Biochemist: The target is a YgjP-like metallopeptidase domain-containing protein from Clostridium sp. DSM 8431, possibly just one domain of it: MFLGEVYKKVVIEQEFLKREFVCIDKDRLLINVKNKENELKVLEKFFREQCKTYIKEIVKEYISITGLVPKEIKIKEQKTKWGCCTYDNRIFINWKLIMARKSAIKYVIVHEMCHILEKNHSKNFWNKVNEFFPNYKIEDIYLKENGYLMKLKN

The starting design is a 63-residue minibinder: QREYLEIELSPEAQKDAKVEVSRDGENWFVKITGKPGPNDENYDFEFEDKPDYYILRIYPKEQ

This is the structural model for those sequences.
Amino acid sequence: MFLGEVYKKVVIEQEFLKREFVCIDKDRLLINVKNKENELKVLEKFFREQCKTYIKEIVKEYISITGLVPKEIKIKEQKTKWGCCTYDNRIFINWKLIMARKSAIKYVIVHEMCHILEKNHSKNFWNKVNEFFPNYKIEDIYLKENGYLMKLKN
Amino acid sequence: QREYLEIELSPEAQKDAKVEVSRDGENWFVKITGKPGPNDENYDFEFEDKPDYYILRIYPKEQ
């Protein structure tokens, strides 16, 4: 899964390949490797890079909409959470979130950005989330129900 | 309707290299070896030249 879409996997092993890379062709995810054992490492690298790029775009968009400016935005591996916001307004996003649909990714970003205003999950916090992302509960349910699928299978 | 796989290869790729193919459901595993050899008898292979690359198409044979 990538951005909420299920792809057919194609692993292409080329002994003399200059660079390992991943690309998307229609409904297929093409994983180009020098050796088959590199498949998951190459795919994770691709997902992390895509997550960094997409998250930066979304944060930039919501800074313009909300006026809330995080001190820092970074991608991190996290075992139990999609994201967090530190007391000093640094946002860390689980890179596996790139496998979720775009609307759910945006919801998580808005959620963490709203922690700039409210550090706990008060009524005021949820009012702000609803203001910037109407229907946020749909995405919260989606992530709870589908989050276990968002992993690189080994 | 016949399913096939299309791969873009760099012009440095060896066109006569043996291509090994296996499938697991809708997933494909393709190994382009570094040496000439017979292609897998269960597949048909097509090559199409392009200015800066070439295309390899892989078709499962109908049984």

Where does it sit?

Structural biologist: Along the target strand running from K8 to Q14. The binder's third strand, N27 to I32, pairs with it through backbone hydrogen bonds, while the binder's N-terminal stretch reaches target V10, I12 and R28. Every structure and binding change here is computed, with nothing measured.

Biochemist: The first step swaps E3L, L9V, E26I and I32F into the binder. E3 and E26 form salt bridges with target R28 and K8, L9 grazes Q14, and I32 pairs with E13 and leans on Q14.

Structural biologist: The variant is predicted to bind worse. It docks differently, both salt bridges vanish, and F32 has no lasting contact. Those losses could each contribute. The starting design stays the parent, the best so far, on which each step builds.

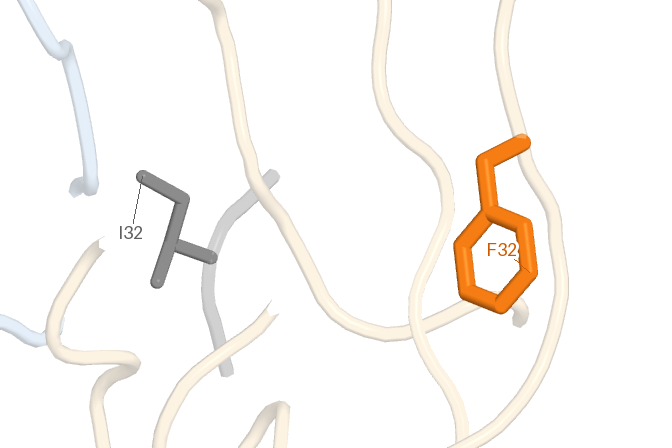
I32F with the old binder overlaid on the new pose and no target residue near enough to draw; close-ups show old side chains gray, new ones orange and target residues blue. These views use one predicted model apiece and draw its polar contacts as dashes; the text follows the consensus of the predictions, so the two can differ.

Biochemist: Next, Y4F, L5F, E26K and F29L. Y4 bonds to target R28's backbone, L5 touches V10 and R28, E26 pairs with K8, and F29 rests on V11 and K36.

Structural biologist: This is expected to be a much weaker binder. Positions 4, 5 and 29 keep their partners, but the new lysine loses target K8. Charge reversal and the missing ring at 29 may outweigh new backbone bonds to target E15.

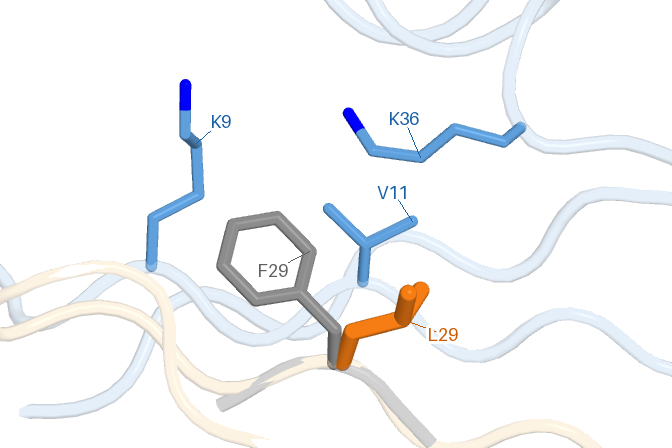
F29L with target K9, V11 and K36.

Biochemist: What about L9F, N27G, K31Y and G34W? N27 bonds to target K9's backbone, K31 lies against E13, L9 skims Q14, and G34 skims E15 and F16.

Structural biologist: Binding is predicted to be far worse, and the complex cannot be placed reliably. Tryptophan may not fit where a loop had glycine, but that is a guess.

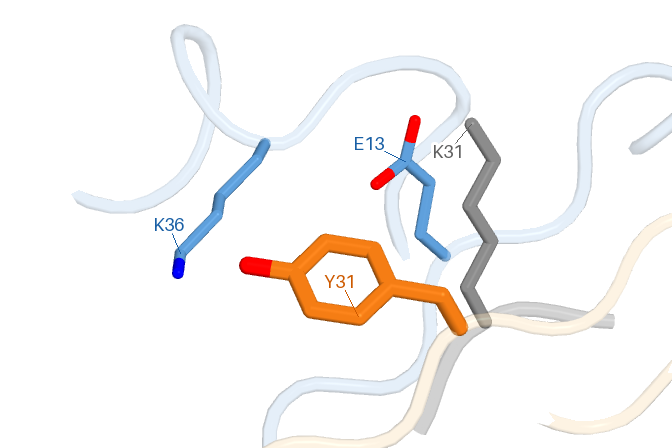
K31Y overlaid on the earlier pose, with target E13 and K36.

Biochemist: Then Y4E, L5Y, L9I and I32M, where the old residues meet target R28, V10, E13 and Q14?

Structural biologist: A much weaker binder is expected. No trustworthy pose emerges, so contacts cannot explain it. Changing the first and third strands together might disturb the binder's own sheet.

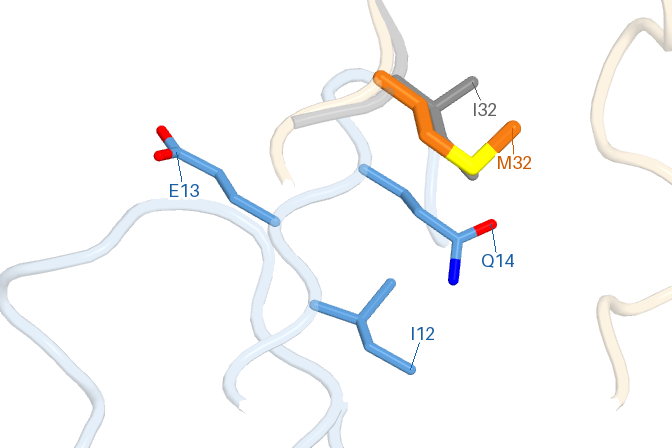
I32M with target I12, E13 and Q14.

Biochemist: Now V21L, F29R, P38S and F45L. Only F29 has regular partners, target V11 and K36.

Structural biologist: That is predicted to bind worse. R29 keeps V11 and gains a salt bridge to target E39, but sits near positively charged K9. Repulsion may offset the gain.

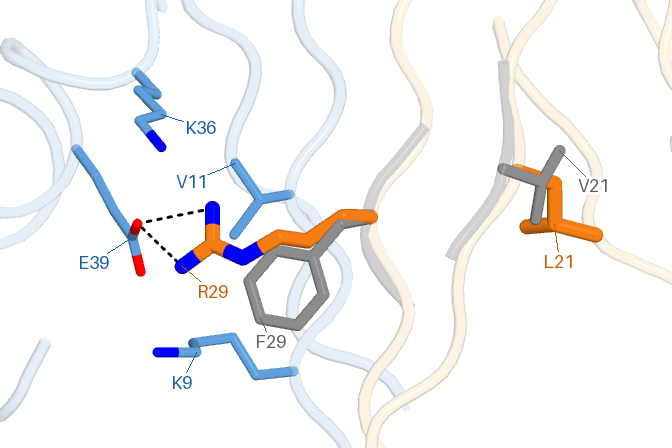
F29R and V21L with target K9, V11, K36 and E39.

Biochemist: And L9Q, W28D, F29D and I32Q? W28 pairs with target K9 and V11 and covers V10. F29 touches V11 and K36, I32 meets E13 and Q14, and L9 grazes Q14.

Structural biologist: The prediction is far worse binding, with no dependable pose. Aspartate is a poor strand former and cannot cover valines as aromatic rings do, so the pairing strand probably suffers.

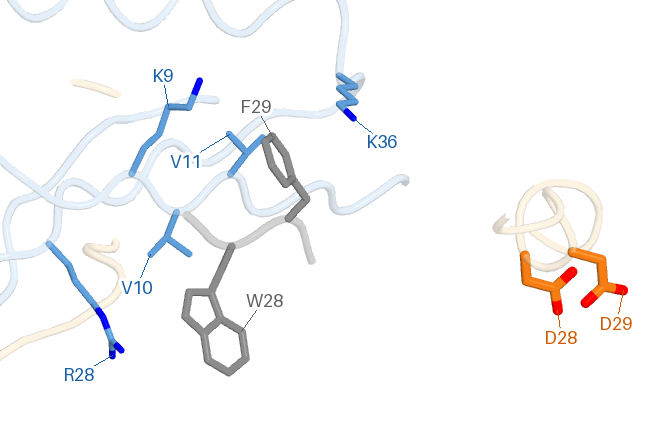
W28D and F29D overlaid on the earlier pose, with target K9, V10, V11, R28 and K36.

Biochemist: Take L5I, N27S, F29N and K31R. Their old partners on the target are V10 and R28, then K9, then V11 and K36, then E13.

Structural biologist: We expect a weaker binder. R31 gains a salt bridge to E13 and N29 a hydrogen bond to K36, but S27 hardly reaches K9 and position 29 leaves V11. The polar gains apparently don't repay the lost packing.

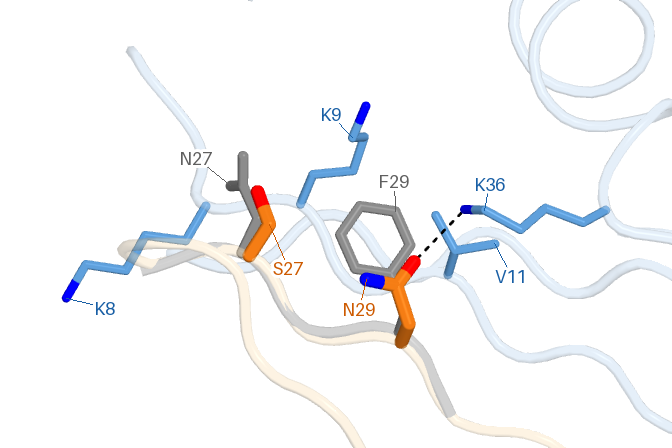
F29N and N27S with target K8, K9, V11 and K36.

Biochemist: How about E26Y, W28Q, V30R and I32S? E26 pairs with target K8, and the others make the backbone bonds to K9, V11 and E13.

Structural biologist: It is predicted to bind much worse, and its placement is uncertain. Backbone bonds don't require particular side chains, but these nonpolar ones probably hold the strand in position.

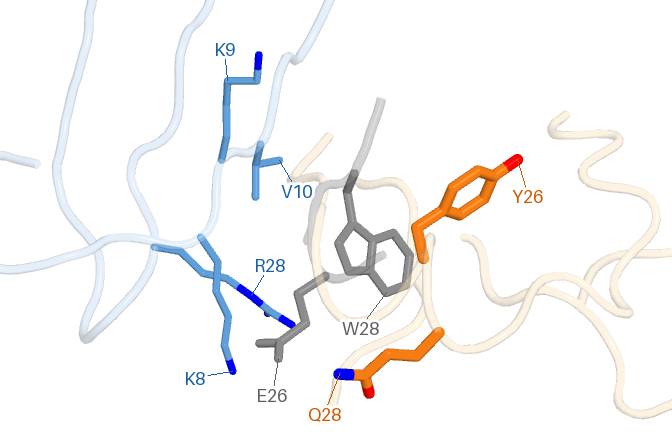
W28Q and E26Y overlaid on the earlier pose, with target K8, K9, V10 and R28.

Biochemist: Next come I7V, E26K and N27V, at residues touching target I12, K8 and K9 respectively.

Structural biologist: Predicted binding is worse, despite new bonds to target Q14's backbone. V7 and V27 keep their packing, though the bond to K9 goes. Position 26 again loses its salt bridge, and lysine seems ill suited beside the target's lysines.

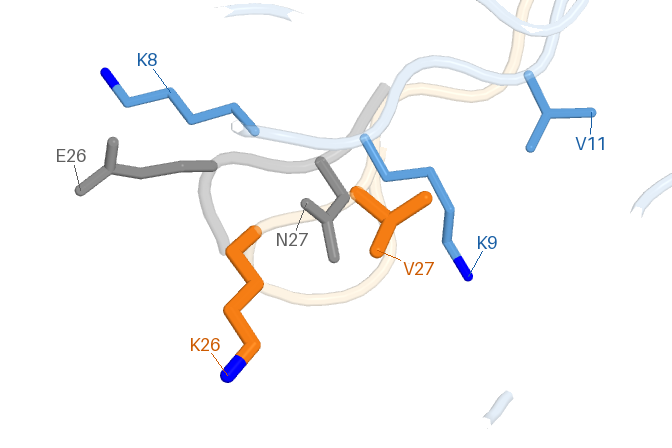
N27V and E26K with target K8, K9 and V11.

Biochemist: What of F29Y, K35E and P38L? F29 rests on target V11 and K36, while the two loop residues have no regular partner.

Structural biologist: This one is expected to be a stronger binder and becomes the parent. Y29 keeps both contacts and hydrogen-bonds to target E13, E35 meets F16, and L38 makes a backbone bond with Q14. The pose shifts, loosening the binder's N-terminal contacts while V30 and I32 settle onto target I12. Tyrosine plausibly suits this spot by adding a hydroxyl to the ring, but the swaps share the credit.

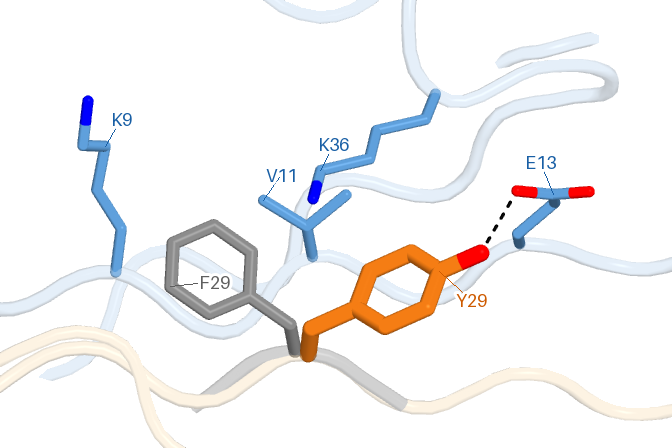
F29Y with target K9, V11, E13 and K36.

Biochemist: From that parent, Y29R, P36L and L38P? Y29 holds target V11, E13 and K36, P36 brushes F16, and L38 bonds with Q14.

Structural biologist: The model predicts worse binding. R29 again reaches target E39 at the price of nearing K9. The Q14 bond goes, and the pose shifts back toward the N-terminal contacts, apparently undoing the gain.

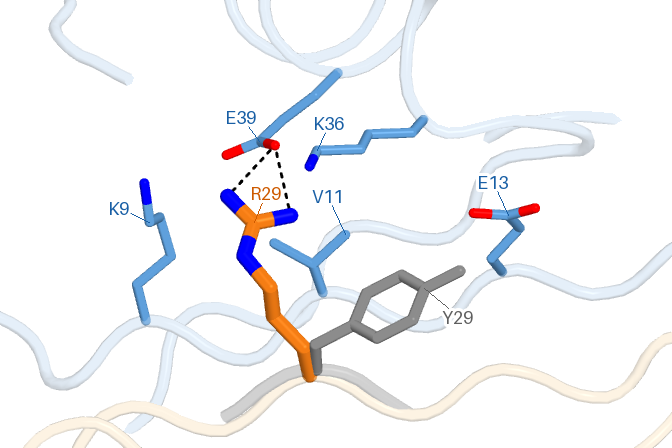
Y29R with target K9, V11, E13, K36 and E39.

Biochemist: Then N27D, W28F and E41P. N27 bonds to target K9, W28 pairs with the strand and covers V10, and E41 now has a salt bridge to R19.

Structural biologist: Expect a far weaker binder. D27 and F28 keep their contacts, but P41 loses R19, and Y29 slips off target E13. The missing charge or a proline-stiffened loop could be responsible.

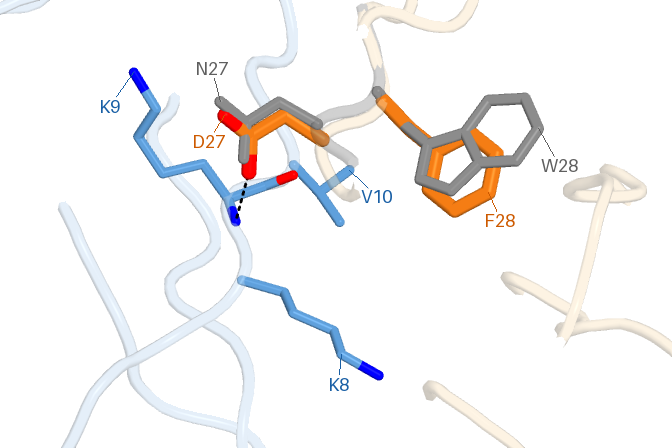
W28F and N27D with target K8, K9 and V10.

Biochemist: And G37I, L38F and D40N? G37 skims target Q14, F16 and L17, L38 bonds with Q14, and D40 pairs with R19 and touches F21.

Structural biologist: These are predicted to bind much worse. None of the new residues holds the target, and the pose shifts. The loop may need glycine's flexibility, aspartate's charge, or both.

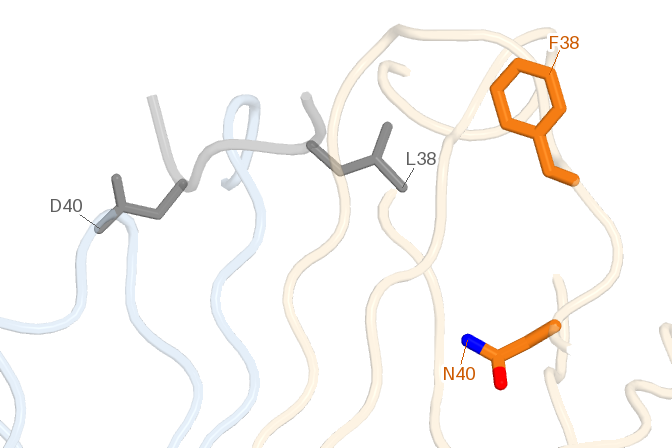
L38F and D40N with the old binder overlaid on the new pose and no target residue near enough to draw.

Biochemist: Now E35M, G37M and F45R. E35 touches target F16, G37 grazes it, and F45 sits among I12, F21, C23 and L30.

Structural biologist: A weaker binder is expected. The methionines only brush F16. R45 hydrogen-bonds to target Q14 and N32 and keeps F21, but leaves the rest of that nonpolar patch, probably a poor trade.

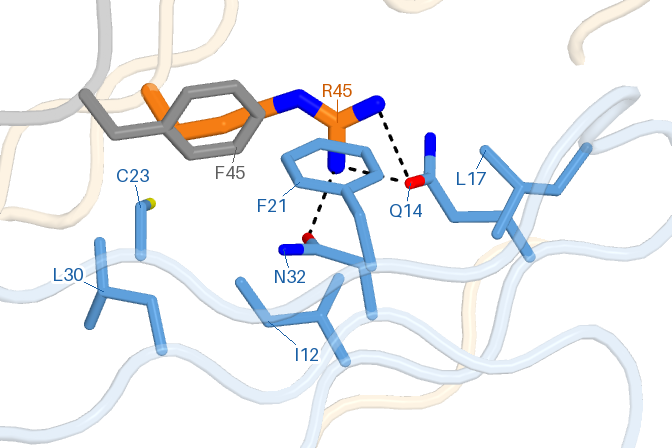
F45R with target I12, Q14, L17, F21, C23, L30 and N32.

Biochemist: What about I32V, N39I and D40L? I32 touches target I12 and Q14 and pairs with E13 and E15, N39 skims L17 and F21, and D40 holds R19 and F21.

Structural biologist: Binding is predicted to be far worse. V32 keeps its backbone bonds but loses I12, both loop residues let go, and the pose shifts. Removing D40 again accompanies a large drop, suggesting its salt bridge matters.

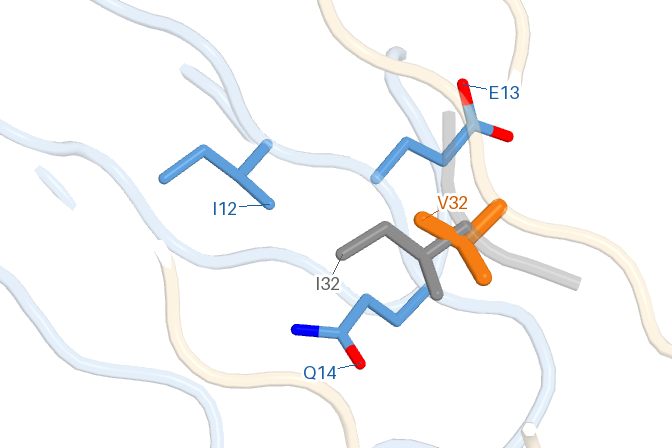
I32V with target I12, E13 and Q14.

Biochemist: Next, E26R, N27D, F45I and E46Y. E26 and E46 just reach target K8 and D25, N27 bonds to K9, and F45 fills the nonpolar patch.

Structural biologist: That is expected to be a much weaker binder. D27 adds a salt bridge to K9, but I45 touches only I12, and Y29 loses target E13. Isoleucine probably cannot span the patch as the ring does.

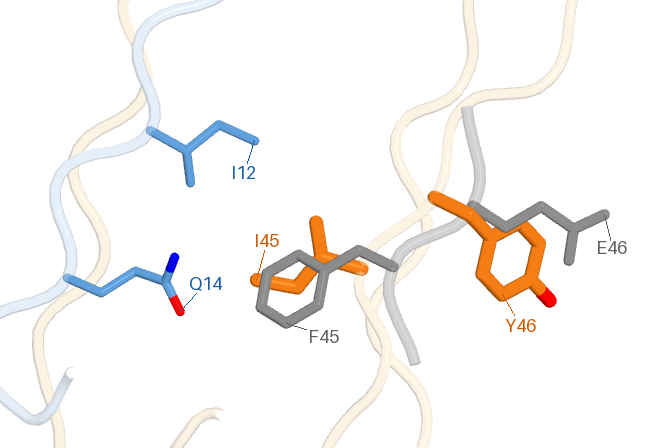
F45I and E46Y with the old binder overlaid on the new pose, and target I12 and Q14.

Biochemist: And S10A, S22K, T33S and N42D? T33 brushes target E15, and the others have no lasting contact.

Structural biologist: This variant is predicted to bind better and takes over as parent. The swapped residues gain no partners. Elsewhere, E26 settles against target K8, and F47 replaces F45 on target L30. The contacts don't really explain the gain, which may come through the binder's fold.

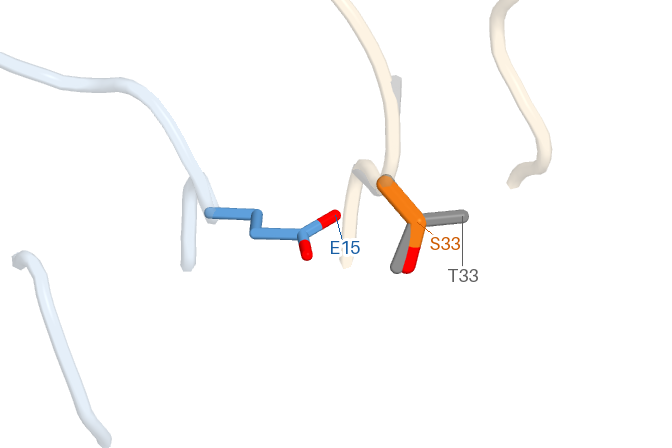
T33S with target E15.

Biochemist: Then V30E, L38Y and F47S. V30 pairs with target V11 and E13 and touches I12, and L38 bonds with Q14. F47 covers V10, R28 and L30, with backbone bonds to D25 and K26.

Structural biologist: It is predicted to bind far worse, with no credible pose. A charge beside I12 and the loss of F47's ring would both plausibly spoil the nonpolar contact.

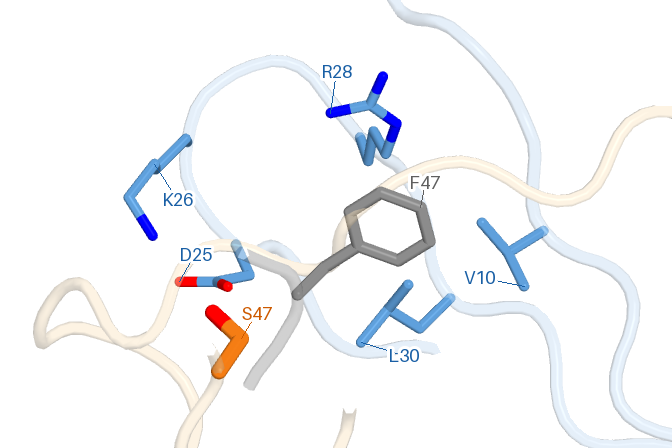
F47S overlaid on the earlier pose, with target V10, D25, K26, R28 and L30.

Biochemist: How about N27L, K31R, S33Q and L56I? Their old target partners are K9, E13, E15 (lightly) and I12.

Structural biologist: Predicted binding is about the same, so the parent stays. L27 still touches K9 without the hydrogen bond, R31 and Q33 keep their partners, and I56 moves to target V10 and L30. These positions seem tolerant, though opposing effects could cancel.

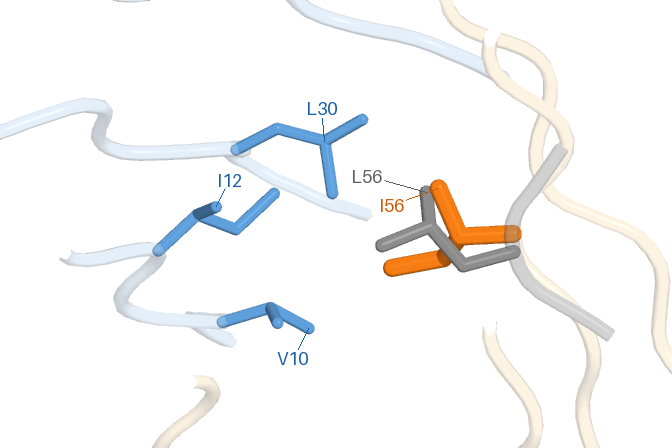
L56I with target V10, I12 and L30.

Biochemist: Which design comes out best?

Structural biologist: The one carrying F29Y, K35E and P38L plus S10A, S22K, T33S and N42D. It is expected to be a far stronger binder than the start, with a confidently predicted interface: QREYLEIELAPEAQKDAKVEVKRDGENWYVKISGEPGLNDEDYDFEFEDKPDYYILRIYPKEQ

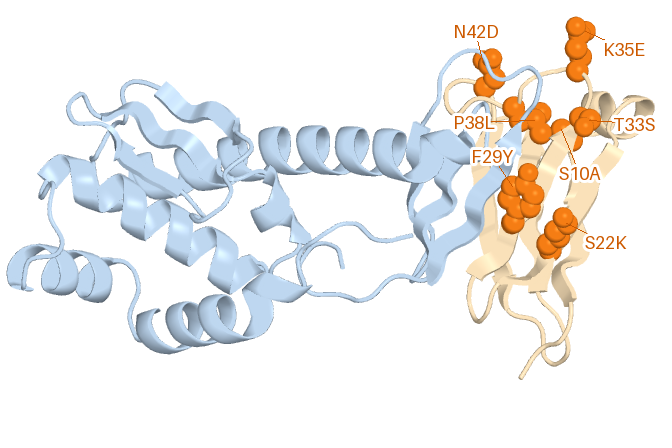
The final complex, with the target pale blue, the binder pale orange and side chains that differ from the start as orange spheres.

Biochemist: So what does this target want?

Structural biologist: The predictions favor a strand paired with target K9 through E15, with nonpolar side chains at binder positions 28, 30 and 32 covering target V10 and I12. At 29 they favor tyrosine, whose ring meets V11 and K36 while it bonds to E13. Binder F45 and F47 supply rings for the patch around target I12, F21, C23 and L30. Acidic residues suit the rim, with binder D40 and E41 facing target R19, D49 facing R28, and E26 beside K8.

They disfavor positive charge at binder 26 or 29, polar replacements along the nonpolar face, and bulky residues in place of G34 or G37. Extra salt bridges do not appear to make up for lost packing. Because the swaps always come in groups, each single-position preference remains an inference.